# Binding the edge of a bacterial peptidase strand

The exposed edge of a β-strand poses a particular chemical problem. Its backbone offers hydrogen bonds to any strand that lines up alongside it, but a binder must also accommodate the mix of oily, polar and charged side chains nearby. Here that edge belongs to a bacterial peptidase A2 domain-containing protein, and its partner is a 69-residue minibinder.

Target sequence: MRPVVFPYSLHRGIPHPIIPLEIRGARGEWKTIWMYVDSGAFVSILAEGEARVLGLEIERGQLTYSIVGDGSMIPVYVHQVPIRVGSIELTARLGFSPRLGVGFNLLGRQDLFTHFDVTFSDATRTVTFRPRA

Starting binder: MPLDEDALRKVLERYVAVAEEPEDFVVTQIVKGKDGKDYFAVMDLDIWRDSDGKNKARLKVLSDKELPQ

In silico complex, binder last:
Amino acid sequence: MRPVVFPYSLHRGIPHPIIPLEIRGARGEWKTIWMYVDSGAFVSILAEGEARVLGLEIERGQLTYSIVGDGSMIPVYVHQVPIRVGSIELTARLGFSPRLGVGFNLLGRQDLFTHFDVTFSDATRTVTFRPRA
Amino acid sequence: MPLDEDALRKVLERYVAVAEEPEDFVVTQIVKGKDGKDYFAVMDLDIWRDSDGKNKARLKVLSDKELPQ
């Protein structure tokens, strides 16, 4: 299968691996949600408001707790949802938290990096998802 | 075709300019429409070298979706 390339997005003038990921909502519609691709995170964590955009009842997810960059623990409600990377559809665990303190939704390694080799290229300002055979 | 042709040409030129090897790949990014709005586009890009050693490219739009404003 062919690699899928996303250009970086500018945030405050700096290029970041913030990409538009397609996520299928509870009503079957594909929504585009901007995600920071974060190899330092295992669990993907989205802001609570994104659950509403997707039509998900956040409390129906599996409650877990994740340790974030400042060492604090936050509640995370994990839902299994279809996502699409380019034309490639897969099911991923996405956590939603009312306590996500950073200004970005985080796309972590779980369910993604086992299916893709992920390459960050600051030189070309791209992040590439290369399917694993 | 709702996407602006000049915007698509700029996408193609960007990836041709940085290509190190012949390759085909999918590009997913925001592209301006003819109506000036932002679209989420999934594009097939094929880059090869001709007999003169110059990069050549072909772009095909696989899907496009208008983003909310």

All structures here are computed, and every effect on binding comes from a calculation on the interface rather than a measurement.

In the starting model, the binder's first strand pairs with the backbone of target Pro3 and Val5. Its first helix lies against target Thr124, while its second and third strands reach target Arg2, Glu22 and Thr32. Each round modifies the current lead, the best design so far, and is judged against it.

## Round 1: F25I

Q: Binder Phe25, in the first strand, rests against target Pro3 and Val5. What happens when isoleucine replaces it?

A: Predicted affinity rises sharply, and this variant becomes the current lead. Ile25 keeps the contact with target Val5, while binder Glu23 now meets target Pro3, and binder Val26 and Asp44 settle against target Arg2. A smaller, β-branched side chain suits a strand and may let its neighbours approach more closely.

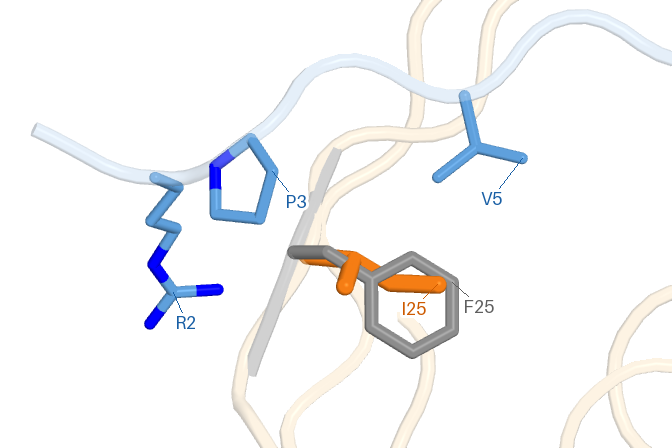
F25I beside target Arg2, Pro3 and Val5, with the old side chain in gray, the new one in orange and target residues in blue. These views use one predicted model apiece and draw its polar contacts as dashes; a bond that most other predictions lack is treated as absent in the text.

## Round 2: Q29E

Q: Further along that strand, binder Gln29 touches target Pro7. Does it matter if the amide becomes an acid?

A: The result is a large predicted loss. Glu29 still touches the proline, but binder Arg14 loses its hydrogen bonds to the backbone of target Thr124 and Arg125. The new negative charge may draw that arginine away.

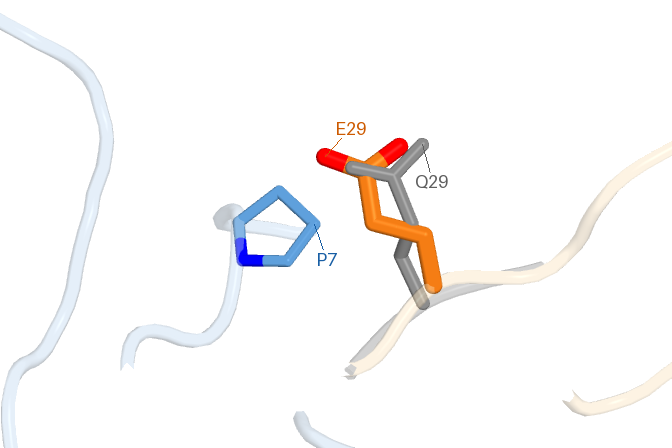
Q29E next to target Pro7.

## Round 3: E23R

Q: Binder Glu23, in a loop, lies against target Pro3 and forms a salt bridge with target Arg130. What does reversing its charge do?

A: Predicted affinity falls steeply. Arg23 makes no lasting target contact, and binder Asp46 loses its salt bridge to target Arg2. Repulsion from target Arg130 is a plausible cause, although losing the acid may be enough.

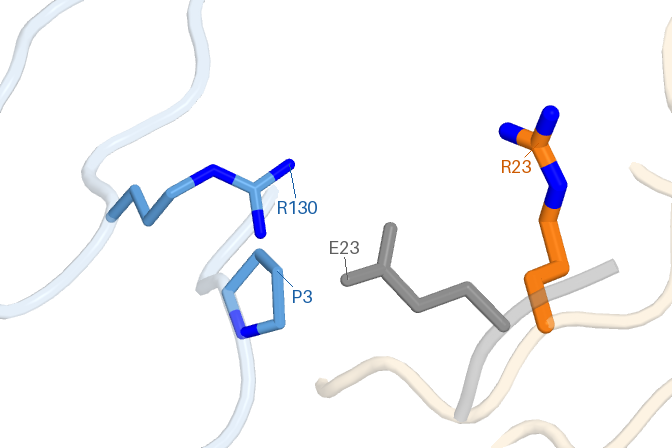
E23R with target Pro3 and Arg130.

## Round 4: V26F and D46I

Q: Binder Val26 pairs with the target backbone and touches target Arg2 and Val4, while second-strand Asp46 forms a salt bridge with that arginine. How do phenylalanine and isoleucine fare in their places?

A: This variant is a much poorer predicted binder. Phe26 preserves the valine's contacts, but Ile46 only grazes target Arg2, and binder Asp44 no longer nestles against it. The missing charge, the bulky ring or both could be responsible.

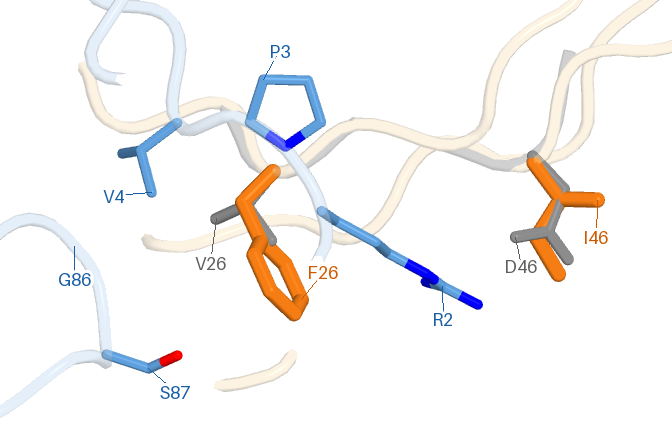
V26F and D46I among target Arg2, Pro3, Val4, Gly86 and Ser87.

## Round 5: L12R and V18I

Q: In the binder's first helix, Leu12 has no persistent target contact and Val18 leans on target Thr124. What comes of arginine at 12 and isoleucine at 18?

A: Predicted affinity increases, and both substitutions are carried forward. Ile18 stays on target Thr124, and Arg12 finds no stable partner on the target. Isoleucine may fill the space better, or arginine may suit the helix surface, but this round cannot separate them.

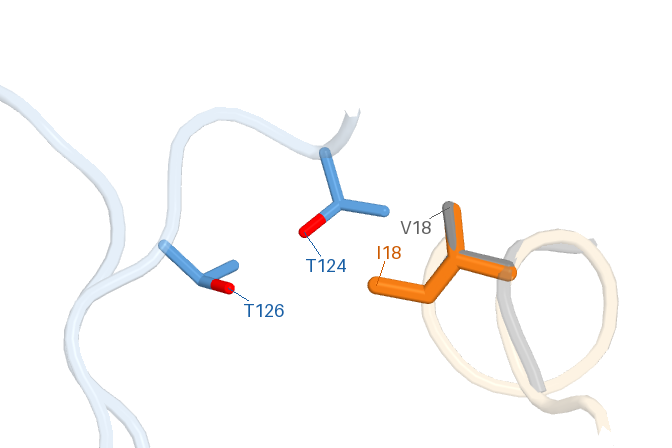
V18I near target Thr124 and Thr126.

## Round 6: V26W

Q: Binder Val26 sits in the paired strand, against target Arg2 and Val4. What if it grows into tryptophan?

A: The variant scores below the current lead. Trp26 keeps the backbone pairing and also reaches target Met1 and Ile88, but binder Asp44 loses its close fit against target Arg2. The rigid ring may disturb the arginine's surroundings enough to outweigh the added contact.

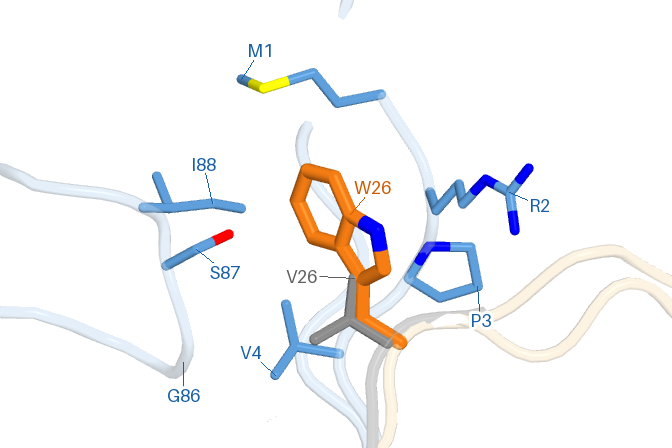
V26W amid target Met1, Arg2, Pro3, Val4 and Ile88.

## Round 7: I18P and L67I

Q: Binder Ile18 touches target Thr124, and binder Leu67, in a loop, touches target Thr32. What follows from proline at 18 and isoleucine at 67?

A: Predicted affinity decreases greatly. Ile67 still meets target Thr32, though binder Lys65 loses its hydrogen bond there, and Pro18 has no steady hold on the target. Proline lacks the backbone NH that a helix uses for hydrogen bonding, making it the likelier cause, but neither substitution is tested alone.

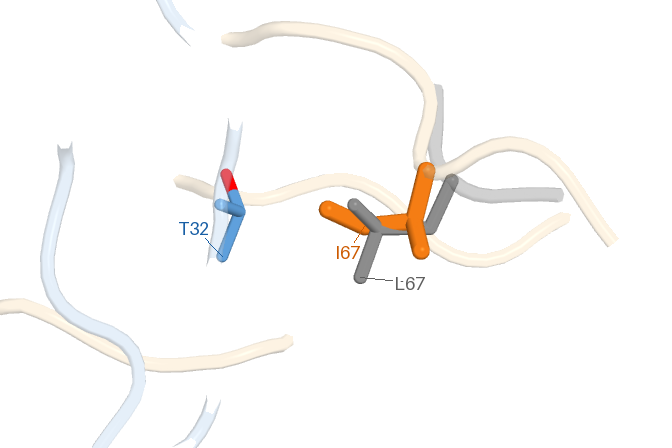
L67I beside target Thr32.

## Round 8: D24E and V26F

Q: Binder Asp24 forms a salt bridge from its loop to target Arg2, which binder Val26 also touches. How does a longer acid at 24 combine with phenylalanine at 26?

A: The pair scores far below the current lead. Both new residues retain the old contacts, yet target Arg2 loses interactions with binder Asp44, Leu45 and Asp46. Extra bulk from either substitution may nudge the arginine away from the binder's second strand.

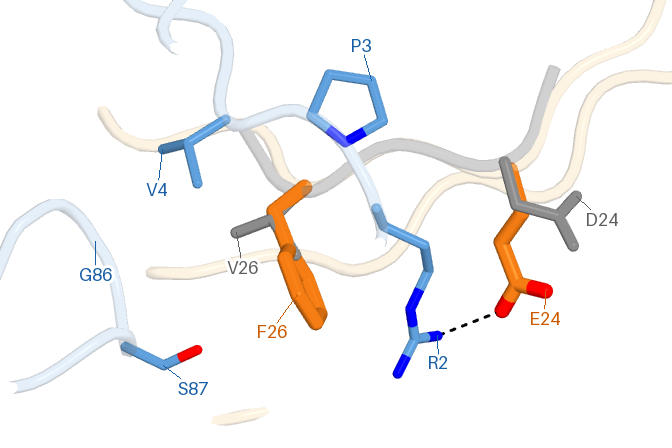
D24E and V26F with target Arg2, Pro3, Val4, Gly86 and Ser87.

## Round 9: E23Y

Q: Binder Glu23 contacts target Pro3 and pairs its charge with target Arg130. What does a neutral, aromatic tyrosine do here?

A: It brings a large predicted loss. Tyr23 does not settle on the target, and binder Leu45 and Asp46 lose their bonds to target Arg2. Since neutral and positive replacements both fare badly, the acid itself probably matters, perhaps by holding the loop in place.

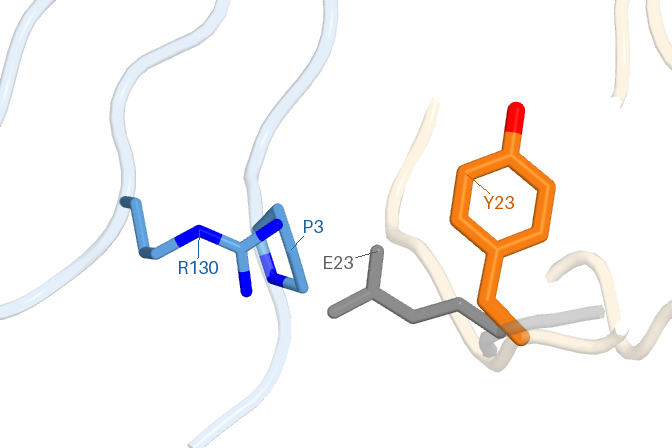
E23Y near target Pro3 and Arg130.

## Round 10: T28A

Q: In the first strand, binder Thr28 shares a backbone hydrogen bond with target Val5 and touches target Phe6. What is the effect of trimming it to alanine?

A: The variant is a better predicted binder and becomes the current lead. Ala28 keeps those interactions, while binder Phe40 parts from target Thr32. The contacts do not explain the gain, though a methyl group may suit this largely nonpolar spot better than a side chain bearing a hydroxyl.

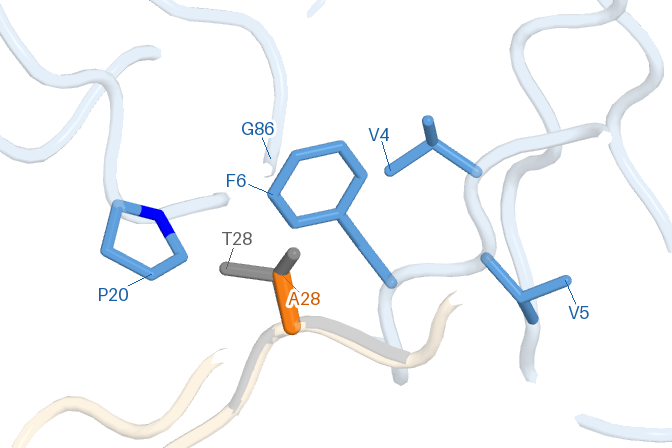
T28A among target Val4, Val5, Phe6, Pro20 and Gly86.

## Round 11: F40I

Q: Binder Phe40, in the second strand, covers target Pro20 and Glu22. How does isoleucine compare?

A: Predicted affinity is about the same, so the current lead keeps Phe40. Ile40 stays on target Pro20 and trades target Glu22 for Trp34. This patch appears to accept more than one hydrophobic shape.

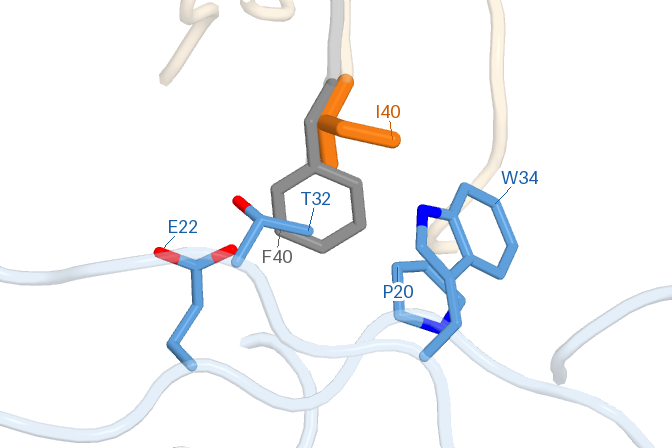
F40I with target Pro20, Glu22, Thr32 and Trp34.

## Round 12: Y15E

Q: From the helix, binder Tyr15 presses against target Val5. What happens with glutamate instead?

A: Predicted affinity falls. Glu15 hardly reaches the valine. A shorter, charged side chain is probably a poor substitute for an aromatic ring over this nonpolar surface.

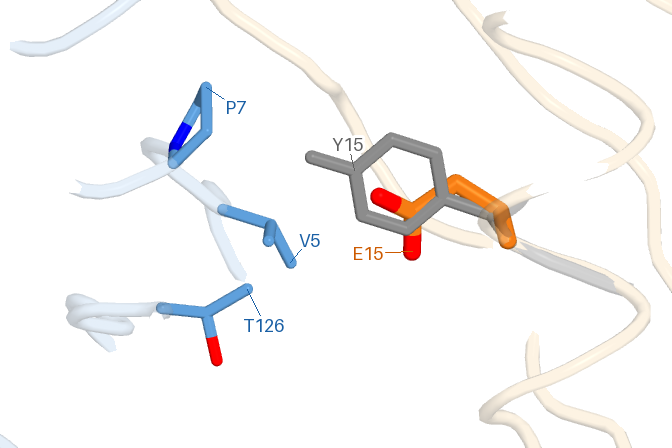
Y15E near target Val5, Pro7 and Thr126.

## Round 13: V42D

Q: Binder Val42, in the second strand, sits against Gly86 in a target loop. What does aspartate change?

A: The variant scores about level with the current lead and is not kept. Asp42 maintains the glycine contact. The position may be open enough to water to tolerate a charge.

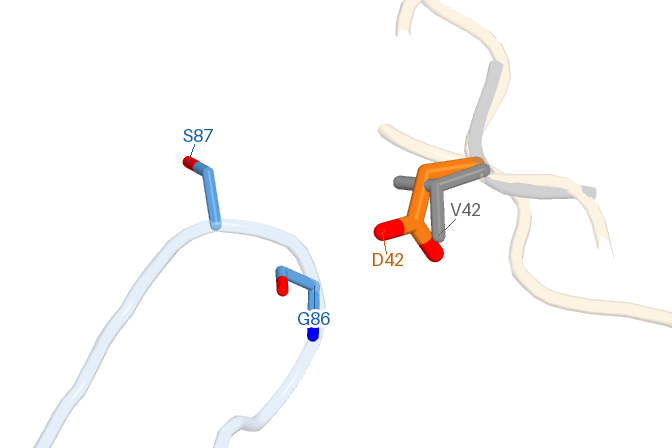
V42D beside target Gly86 and Ser87.

## Round 14: I30W and K65Q

Q: Binder Ile30, in the first strand, touches target Trp34. Binder Lys65, in the third, forms a salt bridge with target Glu22 and hydrogen bonds to target Thr32 and the backbone of target Trp30. How do tryptophan at 30 and glutamine at 65 perform?

A: Together they make a poorer predicted binder. The new tryptophan touches target Ser9 as well as Trp34, while Gln65 keeps the hydrogen bonds without the salt bridge. Either the added bulk or the lost charge might account for the decline.

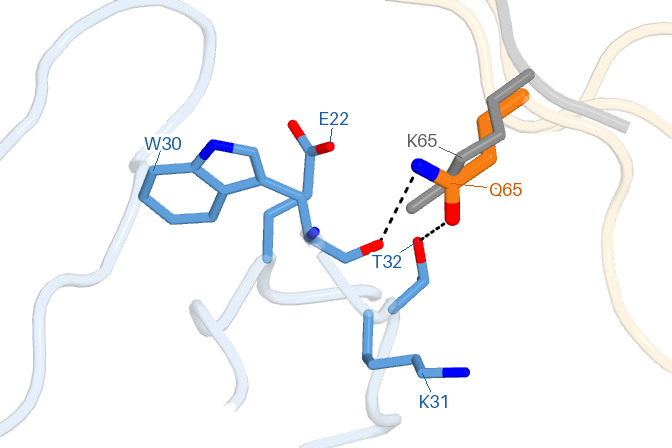
K65Q with target Glu22, Trp30, Lys31 and Thr32.

## Round 15: I30V and K65T

Q: What if binder Ile30, against target Trp34, shrinks to valine, while binder Lys65, bonded to target Glu22, Trp30 and Thr32, shrinks to threonine?

A: Predicted affinity is essentially unchanged, and the current lead stands. Val30 still meets target Trp34, but Thr65 only brushes target Glu22. Unless valine compensates, the lysine's bonds seem dispensable, which points tentatively to the tryptophan as the problem in round 14.

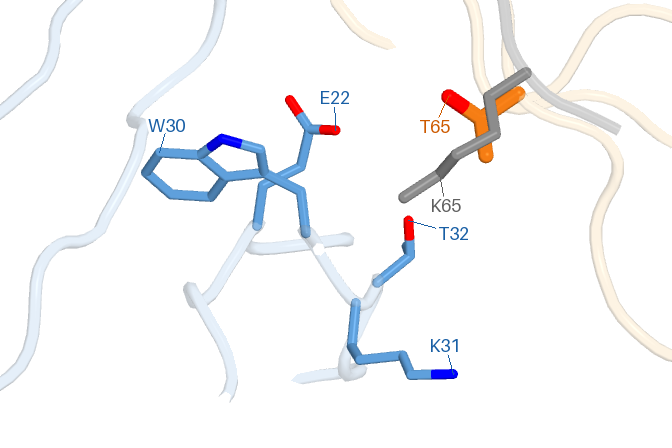
K65T near target Glu22, Trp30, Lys31 and Thr32.

## Round 16: I18Y and V26M

Q: Binder Ile18 rests on target Thr124, and binder Val26 on target Arg2 and Val4. What do tyrosine at 18 and methionine at 26 bring?

A: There is no clear predicted gain or loss, and neither is adopted. Tyr18 adds a hydrogen bond to the backbone of target Thr124. Met26 keeps the strand pairing and target Val4, but leaves target Arg2 for Gly86 and Ser87. Flexible methionine may fit where rings struggle, or the two substitutions may offset each other.

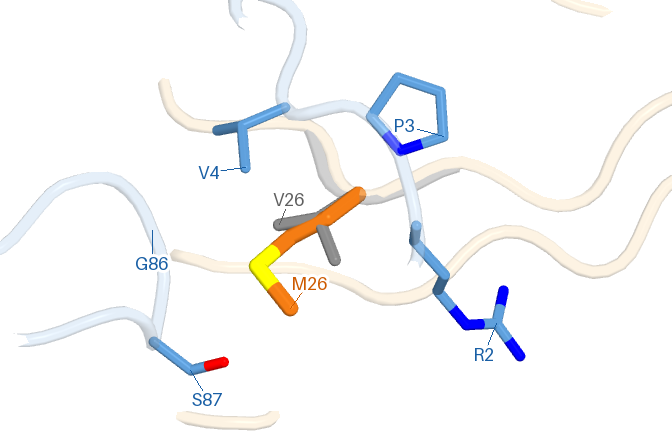
V26M among target Arg2, Pro3, Val4, Gly86 and Ser87.

## Round 17: M1D

Q: Binder Met1, at the start of the chain, has no regular contact with the target. Does aspartate make a difference?

A: Predicted affinity holds steady, and the methionine stays. Asp1 also makes no lasting contact, probably because it is too far from the interface.

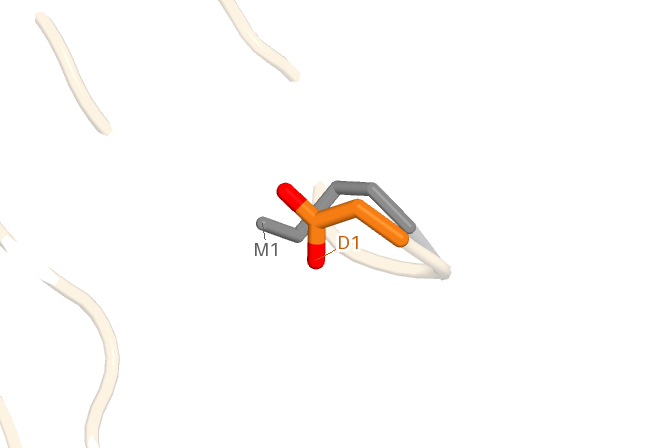
M1D, with no target residue close enough to be drawn.

## Round 18: I18T and E23Y

Q: Binder Ile18 meets target Thr124, while binder Glu23 engages target Pro3 and Arg130. What results from threonine at 18 with tyrosine at 23?

A: This is a far poorer predicted binder. Neither new residue stays in touch with the target, and the backbones of binder Ile25 and Leu45 lose their hydrogen bonds to target Arg2. E23Y alone causes a large predicted loss in round 9, so it may suffice here, leaving the threonine's share unknown.

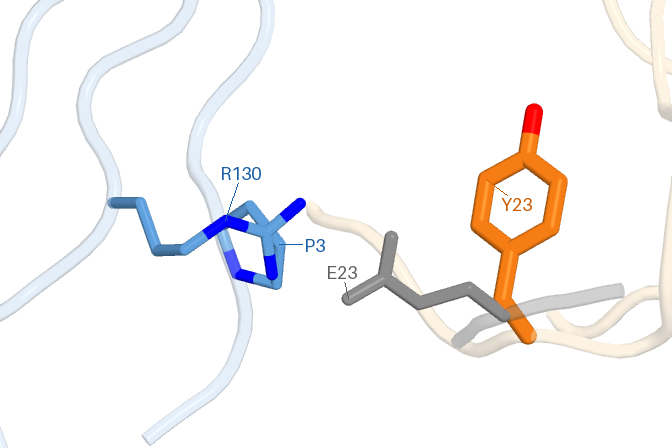
E23Y beside target Pro3 and Arg130.

## Round 19: D46L and K65E

Q: Binder Asp46 and Lys65 form salt bridges with target Arg2 and Glu22, respectively. What happens with leucine at 46 and glutamate at 65?

A: Predicted affinity decreases. Leu46 is out of steady contact, and target Arg2 also loses interactions with binder Ile25, Asp44 and Leu45. Glu65 places a negative charge near target Glu22. Both the loosened arginine and the repulsion could contribute.

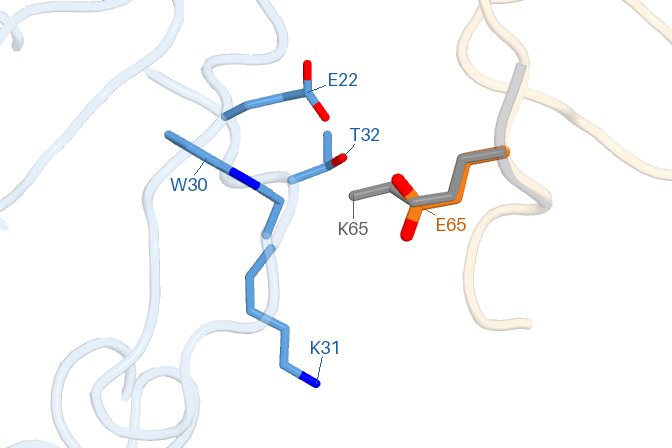
K65E with target Glu22, Trp30, Lys31 and Thr32.

## What this target wants from a binder

The best design is the lead from round 10, carrying L12R, V18I, F25I and T28A. It is a far better predicted binder than the start, and its interface is modelled with confidence.

Final binder: MPLDEDALRKVRERYVAIAEEPEDIVVAQIVKGKDGKDYFAVMDLDIWRDSDGKNKARLKVLSDKELPQ

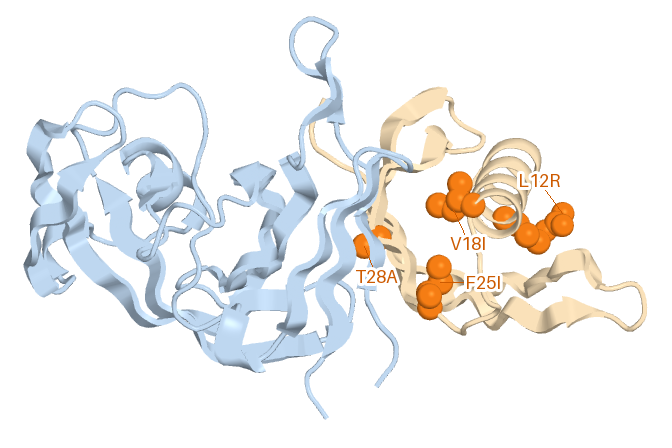
The whole final complex, with the target in pale blue, the binder in pale orange and side chains that differ from the start as orange spheres.

The predictions favor compact, nonpolar side chains on the binder strand that pairs with target Pro3 and Val5: isoleucine at 25, valine at 26 and alanine at 28. Further along, they prefer neutral Gln29 to glutamate.

They also favor acids facing the target's arginines. The clearest case is binder Glu23 opposite target Arg130. Binder Asp24, Asp44 and Asp46 surround target Arg2, and disturbing that arrangement often accompanies a predicted loss, although none of these acids is changed alone.

On the binder helix, the preferred design has Tyr15 covering target Val5, Arg14 bonding to the target backbone, and a residue such as isoleucine at 18 reaching target Thr124. Binder positions 1, 40 and 42 tolerate the replacements tried, and 30 and 65 accept smaller residues together.

The predictions argue against aromatic rings at binder position 26, removing the acid at 23, and glutamate at 15 or 29. On the less certain evidence of paired substitutions, they also disfavor proline at 18, tryptophan at 30, hydrophobic residues at 46 and an acid at 65.